# Shaping a nanobody against a carboxymuconolactone decarboxylase family protein

An arginine on a glycine-rich loop is the landmark of this site, which lies on a carboxymuconolactone decarboxylase family protein from Actinomycetes. The binder is a 119-residue nanobody. All structures here are modeled, so every effect on binding is a prediction and not a measurement.

Target sequence: MDADRSERLGDIADDQLTDTQRTAIQRIVSGPRGGIAGPFVPLLRSPDLMNHLQAVGAFLRFQSSLPSQAIEVAVLAVARHWDQQFEWGHHHPLAVESGVPLSVIDEIEQRQRPTSGPEALAVTWDCATMMLDTGELDDATYDAGLAVLTEQGLVELIVTVGYYTTLAFVMNVAHTPAPPGPRLTIDRPSRARLCTNFGR

Starting binder: QVQLVESGGGLVQAGGSLRLSCAASGITVSYYDMGWYRQAPGKERELVAGIIPGHTITYYADSVKGRFTISRDNAKNTVYLQMNSLKPEDTAVYYCAAGLYDRGDKRYWGQGTQVTVSS

Predicted starting complex, target first:
Amino acid sequence: MDADRSERLGDIADDQLTDTQRTAIQRIVSGPRGGIAGPFVPLLRSPDLMNHLQAVGAFLRFQSSLPSQAIEVAVLAVARHWDQQFEWGHHHPLAVESGVPLSVIDEIEQRQRPTSGPEALAVTWDCATMMLDTGELDDATYDAGLAVLTEQGLVELIVTVGYYTTLAFVMNVAHTPAPPGPRLTIDRPSRARLCTNFGR
Amino acid sequence: QVQLVESGGGLVQAGGSLRLSCAASGITVSYYDMGWYRQAPGKERELVAGIIPGHTITYYADSVKGRFTISRDNAKNTVYLQMNSLKPEDTAVYYCAAGLYDRGDKRYWGQGTQVTVSS
Repeated sequence: MDADRSERLGDIADDQLTDTQRTAIQRIVSGPRGGIAGPFVPLLRSPDLMNHLQAVGAFLRFQSSLPSQAIEVAVLAVARHWDQQFEWGHHHPLAVESGVPLSVIDEIEQRQRPTSGPEALAVTWDCATMMLDTGELDDATYDAGLAVLTEQGLVELIVTVGYYTTLAFVMNVAHTPAPPGPRLTIDRPSRARLCTNFGR
Repeated sequence: QVQLVESGGGLVQAGGSLRLSCAASGITVSYYDMGWYRQAPGKERELVAGIIPGHTITYYADSVKGRFTISRDNAKNTVYLQMNSLKPEDTAVYYCAAGLYDRGDKRYWGQGTQVTVSS
């Protein structure tokens, strides 16, 4: 999908970066991330918005009450749902490093409930995928989420799913190149191509 | 094994120039967040310059902006730091670093090369 598509909202020549864009880059690179990549390239076109979004992301990544494994399962579920290769490739090794079993990651890639690992990760996946599929949680899934994550954790999971969906839209529209490493298997046609002739 | 080897450091008079090189093996420099950091005695290591993986956008510490230029040669798998208009406060050990995206805590580091700027 992304291998044959030219990038949009991509590189900006050094002499074309505005002072506002340079300031926005400096705020991110001086923070806990230490660098920028992926969605921040297209987001540079709205540098103040970029900094508000990255602050949310930094909280979810470094200050969330959720265990790192739960965050990474949610992110991988979002990436699989939107067929987002940058999110998948970037977060696959982070999930492994956080201790998410490879069998769980393989189940997520296959769009299967990850039953081969801890139940807490399967419940996390249930919540993430139901929100992605329907926009809400039914009573049973909500109750299971509370039991595993607490109220604070569930709120942070909801925002994690929404935040990474926002980034997936940015990067899917921008045709952002994926990093080297693991790739999602393309298992269905592009939804946008099914709606229009000639990729509109 | 990932290996980053810096070269090009040395002693230079204020106002002079040096070009640092970082030859990488075990990674492809265009796919990693490549950067230069420096550490003066008694100070914390600080970012000097970086270049975005897969793109040409660069970024710099305020203290070196306009004087230093980072570049990447994909064919030689090497990253450079051209340092012009050097000042005594640029004296430090300079380190090449390679990281995964937005993981300040997960970088590969070179051994460092000393830059000393005399007044």

Numbering runs sequentially along each chain, without an antibody scheme. The landmark is target R33. Every change is made to the binder, and each step starts from the running best, initially the starting design.

## Step 1: I57→V and R103→N

Binder I57, in CDR2, hydrogen-bonds through its backbone to target D11. R103, in CDR3, rests against target L94 and forms a salt bridge with E97. My colleague expects this variant to bind more poorly than the running best. Does the prediction agree?

Yes, it is far weaker, and both changes are dropped. No reliable bound structure emerges. Asparagine is too short and lacks the charge to replace the salt bridge, a plausible cause, though valine may also contribute.

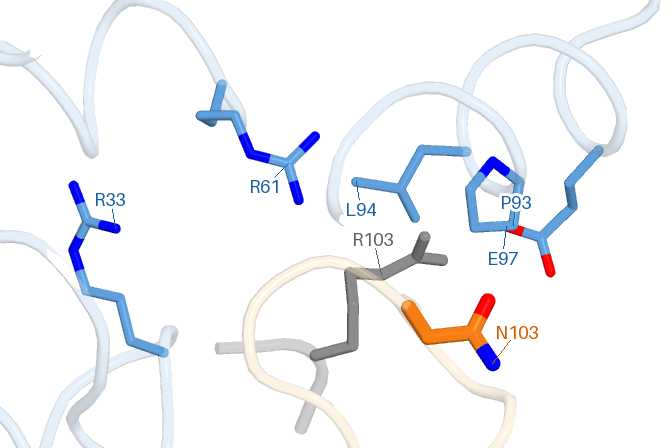
R103→N, overlaid on the earlier pose near target R33, L94 and E97, with the old side chain gray, the new one orange and target residues blue. The close-ups each come from a single predicted structure, whose polar contacts are dashed; only those that persist from model to model count as bonds in the text.

## Step 2: G54→L

Binder G54, in CDR2, has no lasting contact with the target. Is predicted binding weaker or stronger with leucine?

Stronger, and this becomes the running best. L54 just grazes target P177, A178 and P179. Binder H55 gains contact with P177, Y101 trades target F86 for R33, and D102 takes over from G104 in bonding to R33's backbone. A nonpolar side chain suits this proline-rich stretch, but so light a touch suggests that the surrounding adjustments also matter.

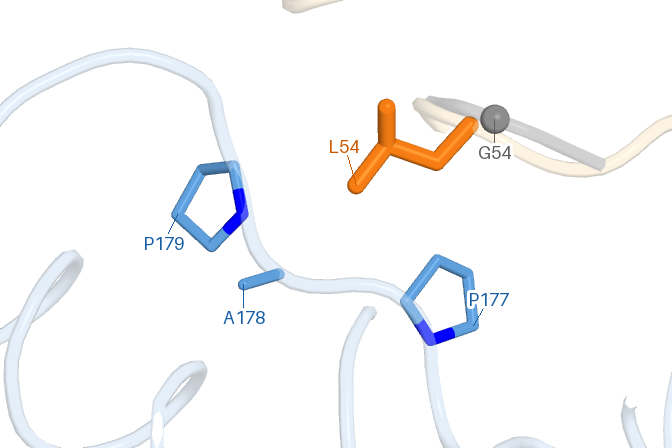
G54→L beside target P177, A178 and P179.

## Step 3: Y101→T and R103→K

In CDR3, binder Y101 lies against target R33, G35, I36, A37 and H90, while R103 meets L94 and E97. Which is predicted to bind more tightly, this variant or the running best?

The running best, by a wide margin, so it stays. The variant cannot be placed with confidence. Threonine probably cannot cover the surface that the ring does, and lysine keeps the charge but offers fewer hydrogen bonds than arginine. Either could be responsible.

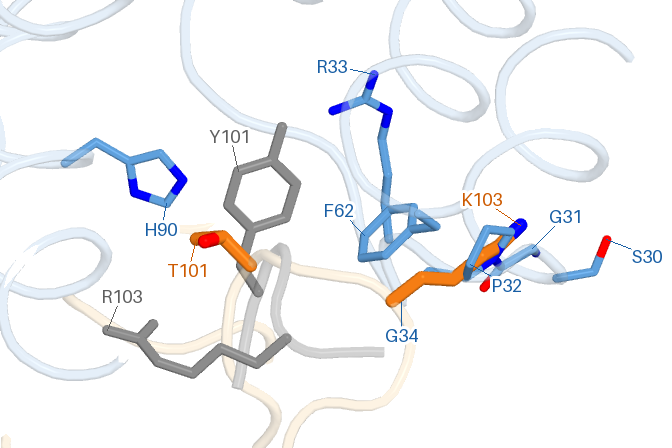
Y101→T and R103→K, overlaid on the earlier pose near target R33, F62 and H90.

## Step 4: Y31→N and Y101→F

Binder Y31, in CDR1, leans on target P180, and Y101 spans the R33 loop and H90. Does this pair help or harm predicted binding?

Neither, really, and the running best is unchanged. N31 still touches P180. F101 leaves target R33 but reaches F40 and F86, aromatic neighbors that suit a ring without a hydroxyl. Binder D33 loses contact with target G35, and D102 loses its backbone bond to R61. Gains and losses may cancel.

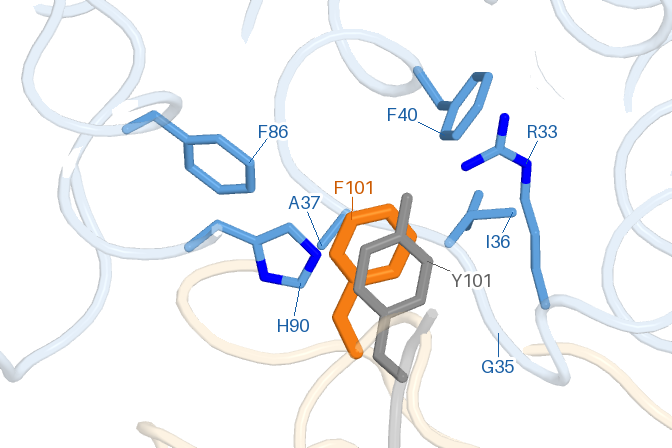
Y101→F among target G35, I36, A37, F40, F86 and H90.

## Step 5: P53→V and H55→N

In CDR2, binder P53 sits against target A37. H55 hydrogen-bonds to target E7 and touches D11, V41 and P177. True or false: these changes make little difference to predicted binding.

False; it deteriorates sharply, and neither is kept. The model finds no convincing placement. Proline may hold the loop in shape, while asparagine probably covers less of the surface that histidine's ring occupies.

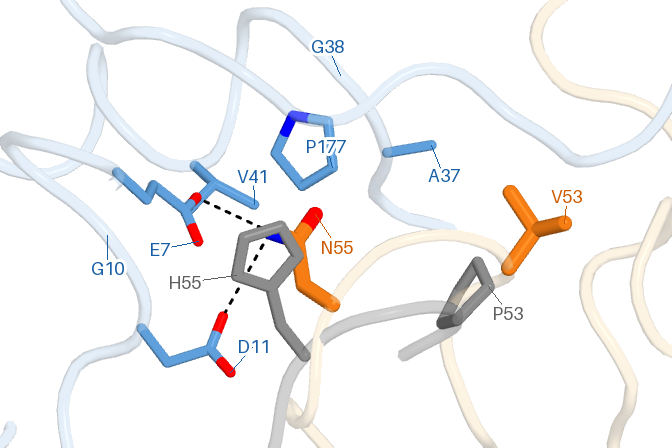
P53→V and H55→N near target E7, D11, A37, V41 and P177.

## Step 6: Y59→W and G104→T

Binder Y59, in CDR2, covers target I25 and V29. G104, in CDR3, shares a backbone hydrogen bond with target P32. Should this count as a predicted gain-of-binding variant?

No, it loses a great deal and is set aside. W59 keeps both partners and T104 presses on target R33, but the binder shifts. Its I57 loses target D11 and V41, and its D33 loses G35. Extra bulk at either changed position could be pushing it out of register.

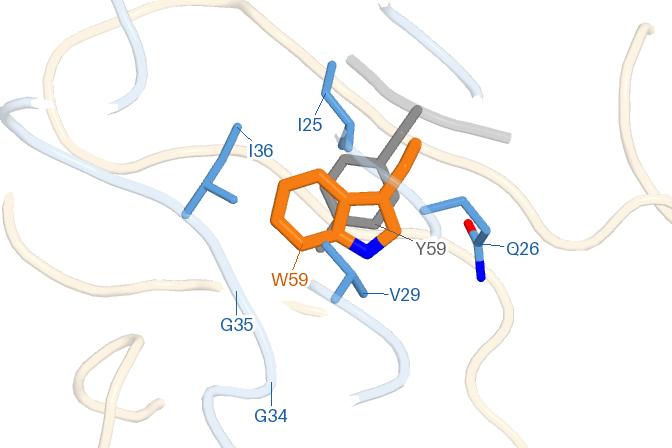
Y59→W beside target I25, Q26 and V29.

## Step 7: P53→I and H55→N

Binder P53 again starts against target A37, and H55 against E7, D11, V41 and P177. This time my colleague expects tighter binding than the running best. Does the model concur?

No, predicted binding is much weaker, with no trustworthy complex, so the running best stands. Steps 5 and 7 both remove the proline and the histidine, so they cannot tell us which loss matters more.

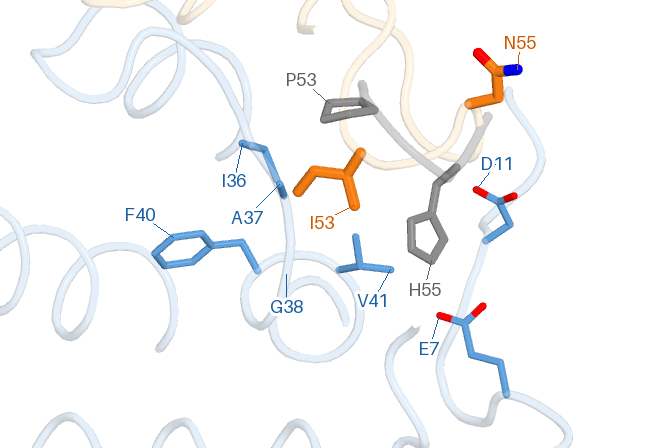
P53→I and H55→N, overlaid on the earlier pose near target E7, D11, A37 and V41.

## Step 8: I57→F and D102→F

Binder I57 bonds to target D11 through its backbone and touches V41. D102, in CDR3, forms salt bridges with target R33 and R61 and hydrogen bonds with both of them and H90. Weaker or stronger, as modeled?

Much weaker, and the pair is discarded. No dependable binding mode appears. Phenylalanine at 102 cannot balance the arginines' charge, a likely penalty, and a ring at 57 may add crowding.

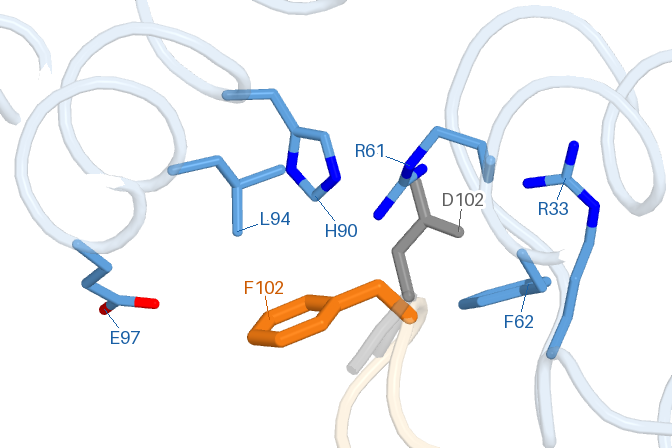
D102→F near target R33, R61, F62 and H90.

## Step 9: D102→V and R107→K

Binder D102 engages target R33, R61 and H90. R107, also in CDR3, hydrogen-bonds to the backbone of target G34. Compare this variant with the running best: which has the tighter predicted grip?

The running best, by far, and it remains in place. The variant's position on the target is uncertain. Valine is close to aspartate in size, which hints that charge and polarity matter here, but lysine may also fail to reproduce the bond to G34.

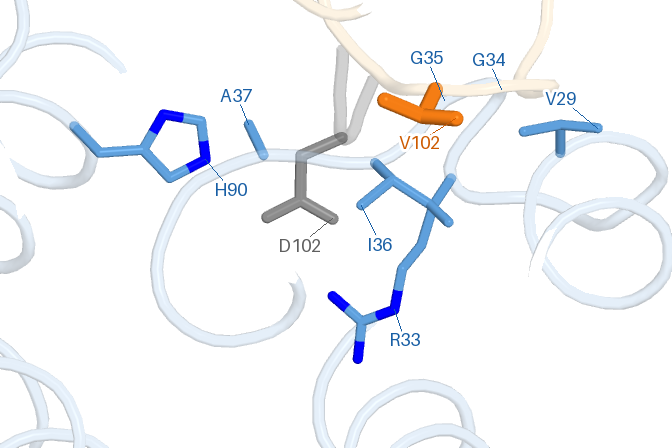
D102→V, overlaid on the earlier pose near target R33, G34 and H90.

## Step 10: D33→N and Y101→F

Binder D33, in CDR1, touches target G35. Y101 contacts target R33, G35, I36, A37 and H90. Tell me plainly: do these changes help or harm in the model?

They help, and both enter the running best. N33 adds a hydrogen bond to the backbone of target I36. F101 reaches F40 and F86 and bonds backbone to backbone with G35. Binder R103 and G104 gain backbone bonds to target R33, while D102 loses its links to that residue.

Unlike aspartate, asparagine can donate a side-chain hydrogen bond, which suits an exposed loop backbone. Since F101 also appears in the neutral step 4, N33 is a tempting explanation, but neither change is tested alone.

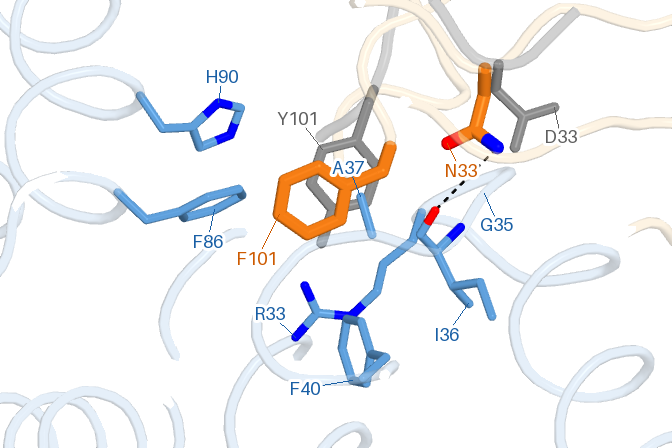
D33→N and Y101→F near target G35, I36, F40, F86 and H90.

## Step 11: T56→Y and G99→N

Binder T56, in CDR2, touches target D11 and hydrogen-bonds to it through both backbone and side chain. G99, in CDR3, makes no steady contact. True or false: predicted binding hardly changes.

False; it improves, and both changes are carried forward. Y56 gives up the side-chain bond but keeps the backbone bond and lies against D11. N99 hydrogen-bonds to the backbone of target G34, as binder N33 now does too. D102 regains its backbone bond to target R33. A better-held target loop may explain the gain, though the tyrosine could share the credit.

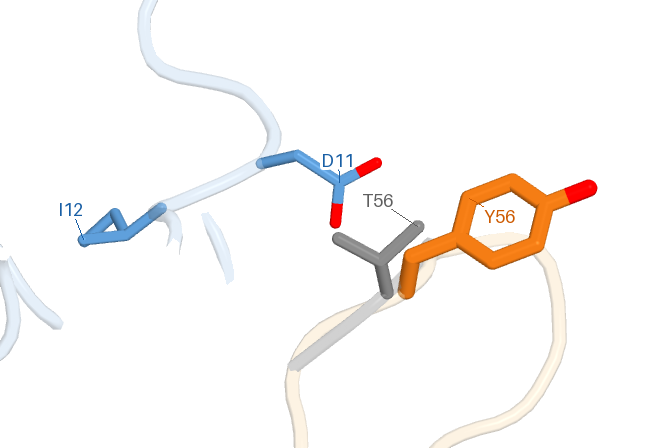
T56→Y beside target D11 and I12.

## Step 12: N33→D and D102→Y

Binder N33 bonds to target G34's backbone and touches G35. D102 has a salt bridge with target R61 and hydrogen bonds with H90 and R33's backbone. Is this a predicted gain-of-binding variant?

No, it is a large loss, and the running best holds. No credible complex is found. The pair removes a hydrogen-bond donor and a salt bridge together. All three replacements of D102 fare badly, suggesting that its acid matters, though each comes with a second change.

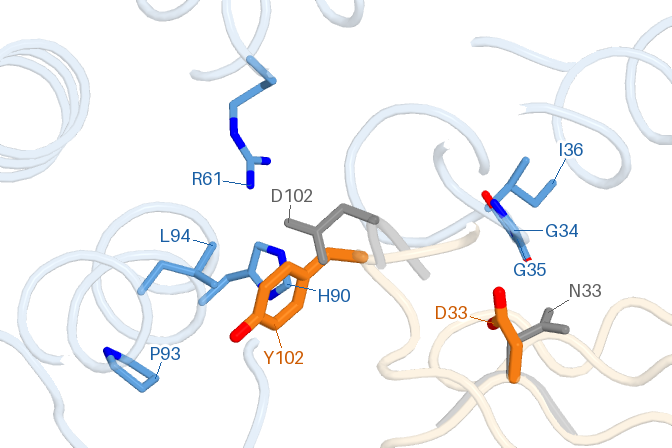
N33→D and D102→Y, overlaid on the earlier pose near target G34, G35, R61 and H90.

## Step 13: L54→G and Y56→S

Binder L54 by now nestles against target F86 and P179, while Y56 lies on D11 and bonds to it through the backbone. Is it true, as my colleague thinks, that this variant is predicted to bind more poorly?

Yes, it is weaker, and both changes are rejected. G54 makes no lasting contact, and binder H55 loses target P177. S56 adds a side-chain hydrogen bond to D11 but no longer packs against it. Losing leucine's nonpolar contact is a likely cause, consistent with step 2, although the smaller residue at 56 may also cost something.

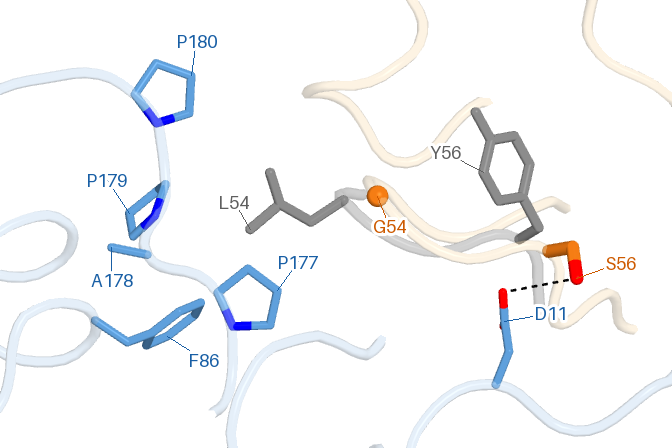
L54→G and Y56→S near target D11, F86 and P179.

## Step 14: Y31→D and Y56→T

Binder Y31 rests on target P180, and Y56 holds D11 by packing and a backbone bond. Is binding expected to be weaker or stronger?

Far weaker, so both tyrosines stay. Neither new residue keeps a steady contact. Threonine works at 56 in earlier designs and asparagine keeps the P180 contact in step 4, so suspicion falls on a negative charge at 31. That remains an inference, and the contacts do not explain why T56 lets go.

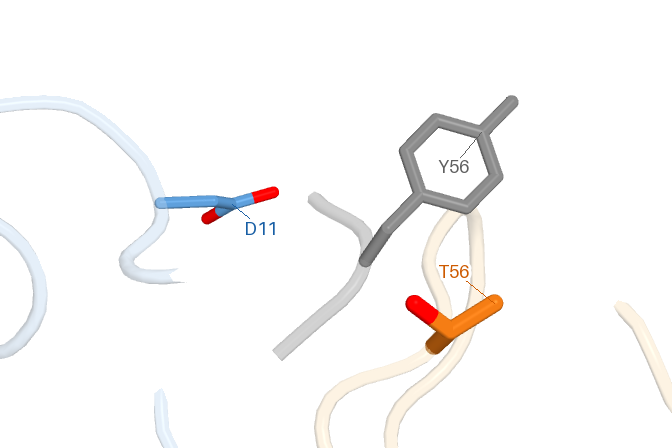
Y56→T near target D11.

## Step 15: N99→W

Binder N99 hydrogen-bonds to the backbone of target G34. Which does the model favor, the tryptophan variant or the running best?

The running best, so N99 stays. W99 keeps the bond and also packs against G34, yet three other hydrogen bonds disappear: binder N33 to target G34, R103 to R33, and G104 to P32. The large ring probably disturbs the close fit around this loop.

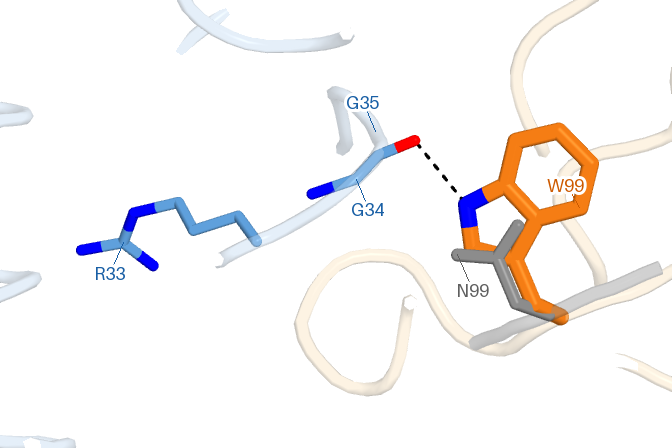
N99→W beside target R33, G34 and G35.

## What this target wants

The best design overall comes from step 11. It carries D33→N, G54→L, T56→Y, G99→N and Y101→F, has a confidently modeled interface, and is predicted to bind far better than the start.

Final binder: QVQLVESGGGLVQAGGSLRLSCAASGITVSYYNMGWYRQAPGKERELVAGIIPLHYITYYADSVKGRFTISRDNAKNTVYLQMNSLKPEDTAVYYCAANLFDRGDKRYWGQGTQVTVSS

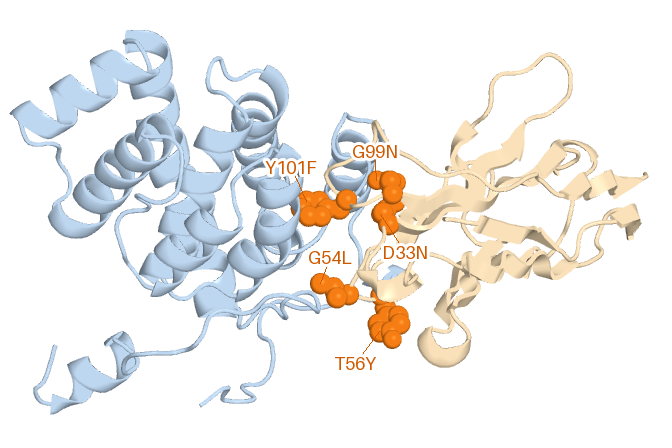
The final complex, with the target pale blue, the binder pale orange and side chains that differ from the start as orange spheres.

The predictions favor a binder that clasps the backbone of the target's P32–G35 loop. Compact hydrogen-bond donors at binder positions 33 and 99 meet G34, while the backbone of binder residues 102–104 pairs with P32 and R33. Beside them, the models favor an aromatic ring at 101 against target I36, A37, F40, F86 and H90, an acid at 102 for R61 and H90, and arginine at 103 for E97.

In CDR2, they favor leucine at 54 against target F86 and P179, with binder P53 on A37 and H55 between E7 and P177. Binder Y56 and I57 hold target D11 through their backbones. At the edges, binder Y59 covers target I25 and V29, and Y31 covers P180.

The predictions argue against tryptophan at 99 and glycine at 54, the two positions tested alone. Paired changes give more tentative warnings against removing the charge at 102, replacing R103, shrinking the ring at 101, replacing P53 and H55 together, adding bulk at 59 and 104, or placing an acid at 31.